The target is the signal recognition particle 19 kDa protein from Ignisphaera.

Target sequence: MDAIMDVKILWMHYFDCSLPRRLGRKLPKHLCIERPKPDEILDACKEIGISCEYLENKKYPRIWYKLSGMILAHTAERKYQLLKKIAVIMLKRRRSKTST

Starting antibody Fv, with heavy (HC) and light (LC) chains each numbered sequentially: VH: EVKLHQSGAELVNPGASVKISCKAPGYSFSSGYIEWVKQRPGHGLEWIGEIYLDSGKANYNEKFKDKATFTADTSSNTAYMQLSSLTSDDSAVYYCAKGLFIYWGQGTTVTVSS VL: DIELTQSPSSMYASLGERVTITCKASQDIKYFLNWFQQKPGKSPKTLIYHADVLEDGVPSRFSGSGSGQDYSLIISSLEFEDMGIYYCLQLYGTKSTFGGGTKLELK

Here is the predicted structure of the unmutated complex.
């Protein structure tokens, strides 16, 4: 149990602006990300110094008709605080401070 | 939690250069922005610029574009700011920050002798 | 560049008082605004990021609000340890900008 308590499971749909909260979105509209991508979450993890791992092709148990990826985050930080930190970083990165 | 450690205080002559380091022991410096901030004694905070670690690209405040140069060494998890052609106006505390200004270094005092 | 007008530049307040510090941006910055507290001789400490997200370890008497161009930092009941200088920062643009600061002193 101790090792499990230092791992947080983050589903991709937690961040997704395109979903209503009843379908699994966890973040308020000003913090959500439209159609988030796994690499965006992994990059945000790196920025805040957290080891994260993406597991593709997972289905969220109660939304059987939609695929949702799963992120394993190795941290003691509380899950909702972690979601908000990652989301803010993803939002700023989408503002594209470094264009190409 | 990211903890940033900056290099020690510098006492330097006018016209010289100084290089300030910023590192996060135990964490990878492979992604995101390192921000640099100036604060003269008795003054507010002033954004110098940033370096995007993913690409090495930098954005500078226009005021500092001929004064400051940012680099990073990902193998040592260290970012650097070099200040050139120092004058008394450059005497200040300099901060690094990461995670969109959520995490701050302890500051590096630069004193340019008169 | 995006300008931030921080108000007031200084103020006195009594213990237990509700304190409000404001930051007005020259354009819509879409919640990309942080609040910091600075004690003499110390580095800035992040209180609030993205307009209303309280950083870990910051007392719950601190809160942030606002949208568009108008943002506020609120201390619901002032405590002695809250004395210091407060700054806002916008990070919406390609170039970030600090507000001018608010010095908060005990009355």
């Amino acid at each position: 149990m101790d090792a499990i308590m230092d791992v947080k499971i983050l589903w991709m749909h937690y961040f997704d602006c395109s979903l209503p909260r009843r379908l699994g979105r966890k973040l308020p509209k000003h913090l959500c990300i439209e159609r988030p991508k796994p690499d965006e979450i992994l990059d945000a993890c790196k920025e805040i110094g957290i080891s994260c791992e993406y597991l593709e092709n997972k289905k969220y148990p109660r939304i059987w008709y939609k695929l949702s990826g799963m992120i394993l985050a190795h941290t003691a930080e509380r899950k909702y605080q972690l979601l908000k930190k990652i989301a803010v970083i993803m939002l700023k990165r989408r503002r594209s401070k470094t264009s190409t | 939690e990211v903890k940033l450690h900056q290099s020690g205080a510098e006492l330097v002559n006018p016209g010289a250069s100084v290089k300030i380091s910023c590192k996060a022991p135990g964490y990878s410096f492979s992604s995101g922005y390192i921000e640099w901030v100036k604060q003269r004694p008795g003054h507010g905070l002033e954004w110098i610029g940033e370096i995007y670690l993913d690409s090495g690209k930098a954005n500078y405040n226009e005021k500092f574009k001929d004064k400051a140069t940012f680099t990073a060494d990902t193998s040592s998890n260290t970012a650097y700011m070099q200040l050139s052609s120092l004058t008394s106006d450059d005497s200040a505390v300099y901060y690094c920050a990461k995670g969109l200004f959520i995490y701050w270094g302890q500051g590096t005092t630069v004193t340019v002798s008169s | 560049d995006i300008e931030l007008t921080q108000s007031p530049s200084s103020m006195y307040a009594s213990l237990g008082e509700r304190v409000t510090i404001t930051c007005k941006a020259s354009q819509d910055i879409k919640y990309f605004l942080n609040w910091f507290q600075q004690k003499p001789g110390k580095s800035p400490k992040t209180l609030i990021y993205h307009a209303d997200v309280l950083e870990d370890g910051v007392p719950s008497r601190f809160s942030g609000s606002g949208s568009g161009q108008d943002y506020s930092l609120i201390i619901s009941s002032l405590e002695f340890e809250d004395m210091g200088i407060y700054y806002c920062l916008q990070l919406y643009g390609t170039k970030s900008t600090f507000g001018g600061g608010t010095k908060l002193e005990l009355k």

Every structure and binding outcome here is a computed prediction, not a measurement.

## Candidate 1

Would LC F32->M + LC Y92->P make the starting binder better?

Prediction: Probably not; it looks far worse, with no reliable pose. LC F32 packs against target L91, K92 and R95, while LC Y92 packs on and hydrogen-bonds to R95. Losing either ring could matter. The template, our best design so far, remains the starting one.

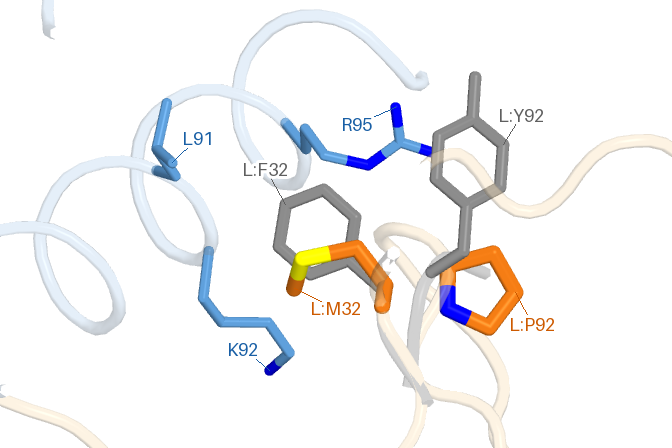
LC F32->M + LC Y92->P near target L91, K92 and R95, with old side chains gray, new ones orange and target residues blue. Here and below, any dashes link polar atoms that lie close in one sampled model; the text follows the consensus of the predictions, so the two can differ.

## Candidate 2

Is binding impaired by HC G32->E + HC G99->Y + LC G93->R?

Prediction: Yes, severely, and no convincing pose emerges. Both HC glycines graze target E47, and the LC G93 backbone hydrogen-bonds to target K92. Larger side chains may crowd these spots or bring like charges together.

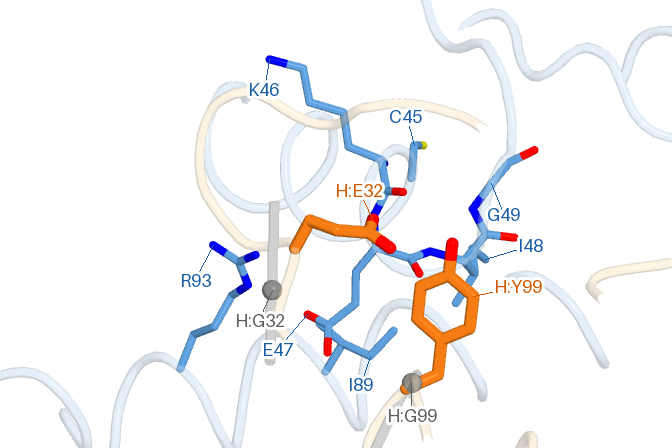
HC G32->E + HC G99->Y, laid onto the template's pose near target E47, I48 and R93.

## Candidate 3

How does predicted affinity respond to HC E50->M + HC Y52->L?

Prediction: It falls steeply, leaving the pose uncertain. HC Y52 hydrogen-bonds to target R93, while HC E50 has no steady contact. Two hydrophobic replacements may suit this basic patch poorly.

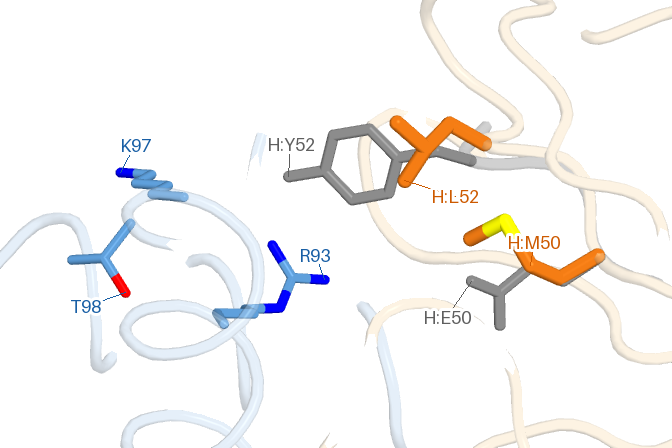
HC E50->M + HC Y52->L near target R93, K97 and T98.

## Candidate 4

Would HC Y103->H improve the binder?

Prediction: Probably not; it looks far worse and cannot be placed confidently. The tyrosine packs against target I48 and hydrogen-bonds to target K85. Histidine, smaller and more polar, probably cannot do both jobs.

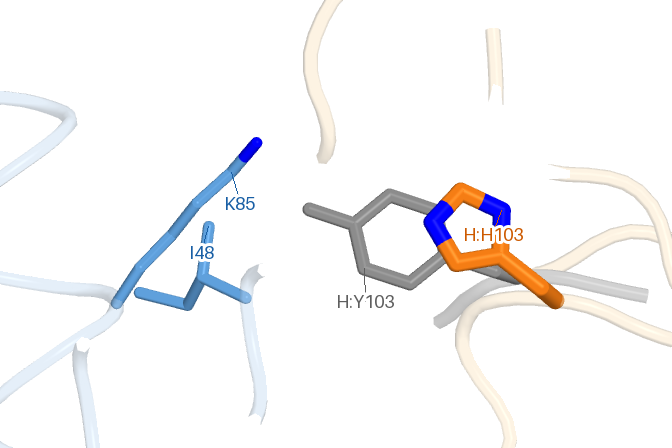
HC Y103->H near target I48 and K85.

## Candidate 5

Is binding impaired by HC E50->Y + LC Y49->N?

Prediction: Yes, badly, with no dependable pose. Framework residue LC Y49 rests against target K85 and V88, and asparagine offers much less packing surface. HC E50 also loses its charge, so the cause is ambiguous.

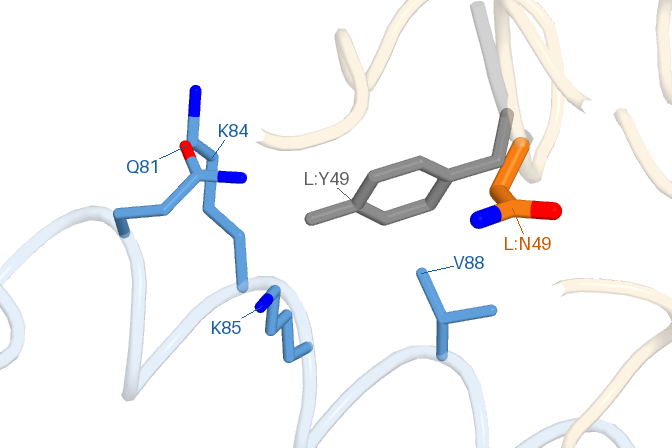
LC Y49->N near target Q81, K84, K85 and V88.

## Candidate 6

What happens to predicted affinity with HC Y52->D?

Prediction: It rises, and this becomes the template. The contacts do not explain why: the hydrogen bond to target R93 disappears, aspartate finds no steady partner, and LC Y92 loses a hydrogen bond to target R95. Added negative charge may simply suit the basic surroundings.

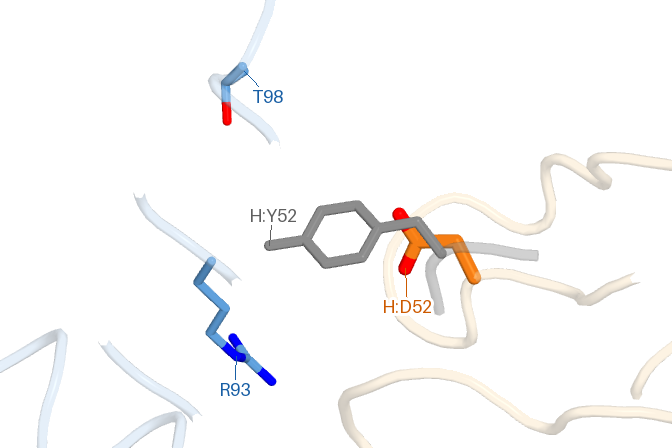
HC Y52->D near target R93 and T98.

## Candidate 7

Would HC Y33->E + LC Y92->N make the binder better?

Prediction: Probably not; it looks about the same, so the template stays. HC Y33 only grazes target E47, and glutamate puts a like charge beside it. LC N92 gives up packing on target R95 but still hydrogen-bonds to it, while LC L91 gains packing on target K92. These effects may offset one another.

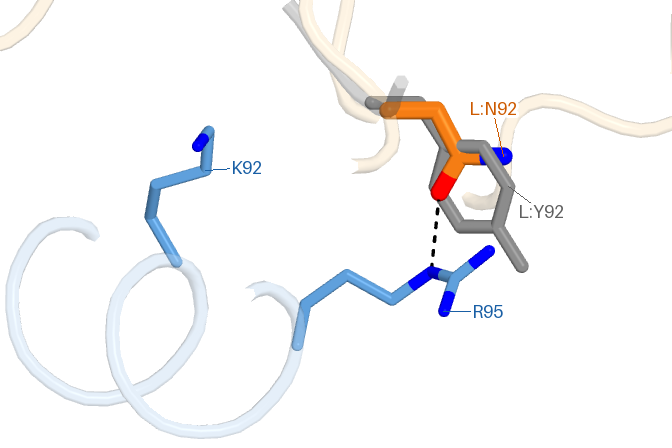
LC Y92->N near target K92 and R95.

## Candidate 8

Is binding impaired by HC Y103->E?

Prediction: Yes, it is impaired. Glutamate keeps neither of tyrosine's contacts with target I48 and K85, and HC V2 also leaves I48. With histidine faring poorly too, this site seems to need a large ring more than a charge opposite to lysine's.

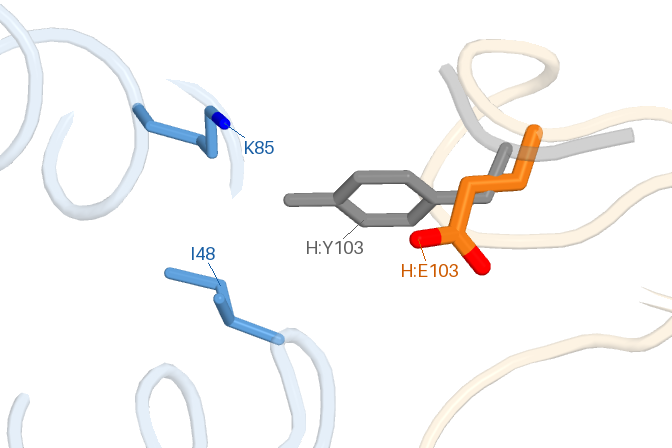
HC Y103->E near target I48 and K85.

## Candidate 9

How does predicted affinity change with LC Y49->V?

Prediction: It drops sharply. Valine still touches target V88 but no longer packs on target K85, and the salt bridge from LC E55 to K85 is lost. Despite new packing elsewhere, tyrosine's reach seems important, which also fits the asparagine result.

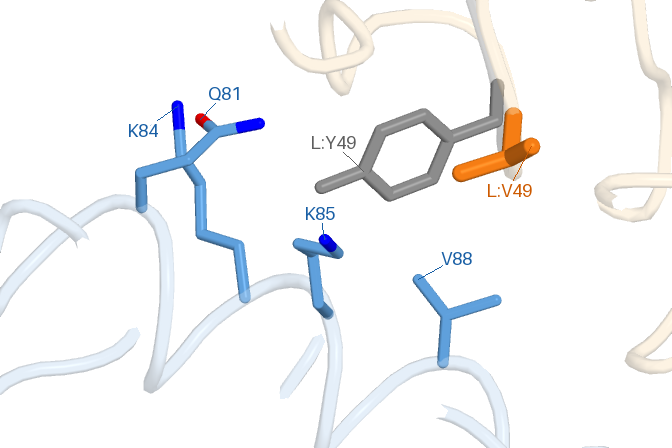
LC Y49->V near target K85 and V88.

## Candidate 10

Would HC I34->T + HC I102->W improve the binder?

Prediction: Probably, yes, and both swaps enter the template. HC I102 merely brushes target K85, whereas tryptophan packs against target I48, K85 and I89. Covering that largely hydrophobic patch plausibly helps. HC position 34 has no steady contact before or after, but an indirect contribution remains possible.

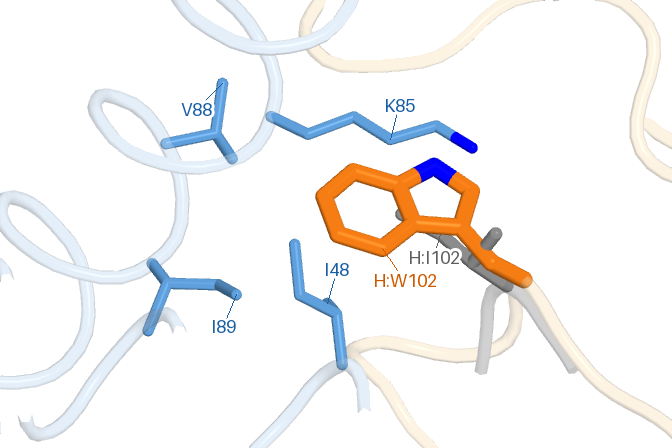
HC I102->W near target I48, K85, V88 and I89.

## Candidate 11

Is binding impaired by HC L100->A + LC K30->N + LC V53->I?

Prediction: Yes, it is weakened, so the template stands. HC L100 packs on target V88, I89 and K92, while alanine makes only glancing contact. LC L91 and G93 also lose backbone hydrogen bonds to K92. LC I53 keeps valine's packing on target L31 and K84, and LC position 30 still has no steady partner. The lost contacts may be costly in this setting.

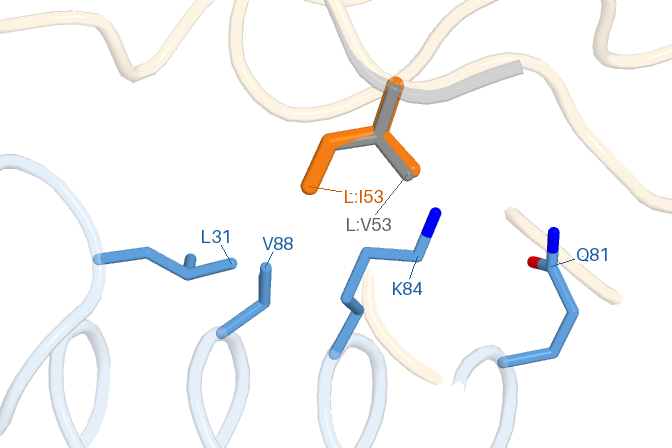
LC V53->I near target L31 and K84.

## Candidate 12

What does LC K30->N alone do to predicted affinity?

Prediction: It holds steady, and the template is kept. Neither side chain engages the target consistently, which suggests that the previous decline comes from the other swaps.

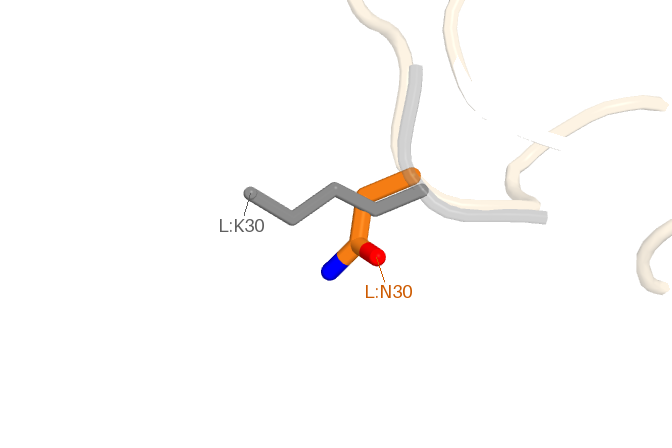
LC K30->N, with no target residue close enough to draw.

## Candidate 13

Would HC L100->A + HC W102->I + LC V53->I make the binder better?

Prediction: Probably, yes; this is the new template. HC A100 keeps only the packing on target K92, HC I102 gives up tryptophan's patch, and LC I53 retains target K84 but not L31. However, HC E35 and E50 gain salt bridges to K92, and HC Y33 packs on target S96.

Less bulk in CDR-H3 may let the binder settle differently. The contrast with candidate 11 suggests that the other two swaps depend on what occupies HC position 102.

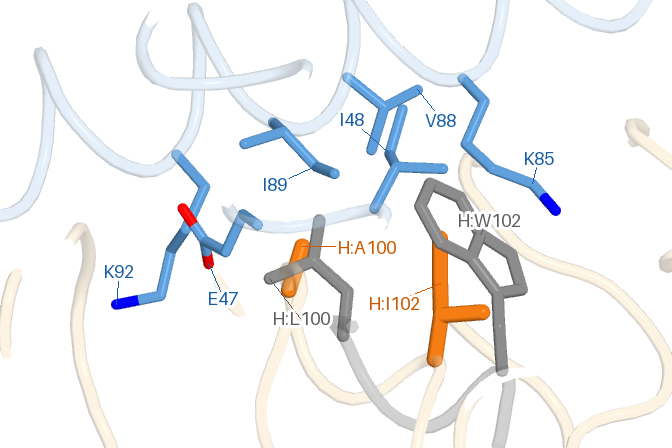
HC L100->A + HC W102->I near target I48, K85, V88, I89 and K92.

## Candidate 14

Is binding impaired by HC S28->Q + HC Y33->E + LC F32->D?

Prediction: Yes, it is impaired. HC position 28 goes from brushing target K46 to packing on target G49. HC E33 trades packing on target S96 for a salt bridge to target K92, but sits near the like-charged target E47. LC D32 replaces packing on target L91 and R95 with a salt bridge to R95. HC E50 and N59 also lose hydrogen bonds to S96. The new ion pairs apparently cannot repay these losses.

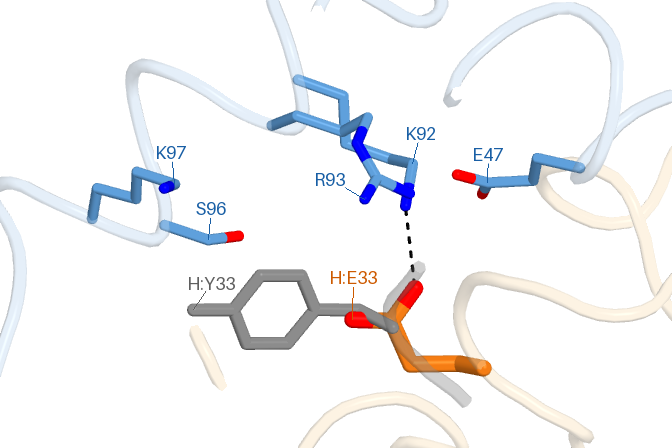
HC Y33->E near target E47, K92 and S96.

## Candidate 15

How does predicted affinity respond to HC F29->V + HC S30->M + HC D54->R?

Prediction: It barely moves, so the template stays. HC position 29 loses a faint touch on target K46, and position 30 remains without a steady contact. HC D54 pairs with target R93 but sits near target D43; arginine instead pairs with D43 and approaches the positive K46 and R93. HC D52 takes over the R93 salt bridge, so the charge effects may balance.

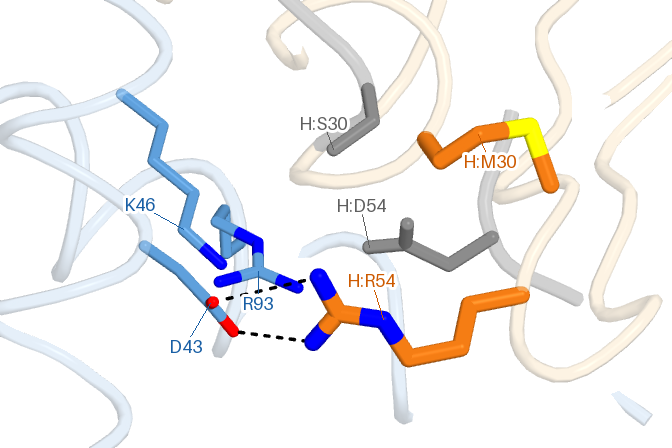
HC S30->M + HC D54->R near target D43, K46 and R93.

## What this target wants

The best design is candidate 13, predicted to bind far better than the start, with a confidently modelled interface. It carries HC I34->T + HC Y52->D + HC L100->A + LC V53->I.

Final sequence: VH: EVKLHQSGAELVNPGASVKISCKAPGYSFSSGYTEWVKQRPGHGLEWIGEIDLDSGKANYNEKFKDKATFTADTSSNTAYMQLSSLTSDDSAVYYCAKGAFIYWGQGTTVTVSS VL: DIELTQSPSSMYASLGERVTITCKASQDIKYFLNWFQQKPGKSPKTLIYHADILEDGVPSRFSGSGSGQDYSLIISSLEFEDMGIYYCLQLYGTKSTFGGGTKLELK

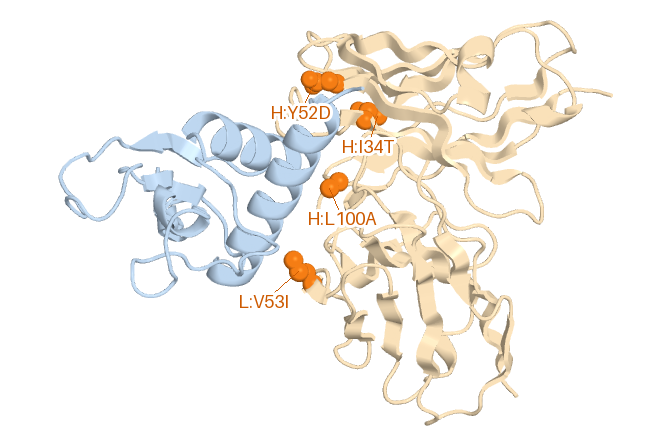
The final complex, target pale blue and binder pale orange, with side chains that differ from the start as orange spheres.

The predictions favor aromatic packing on the target's helices: HC Y103 on I48, LC Y49 on K85 and V88, and, less certainly, LC F32 on L91 and R95. They also favor acids facing its basic residues: HC E35 and E50 at K92, HC D54 at R93, LC E55 and D56 at K85, and aspartate at HC position 52.

In CDR-H3, they favor HC A100 with I102, alongside LC I53, over the bulkier L100 and W102. They argue against shrinking HC Y103 or LC Y49 and, from combined swaps only, against removing HC E50's charge or enlarging the interface glycines. An extra salt bridge is not expected to help automatically, especially when it costs packing.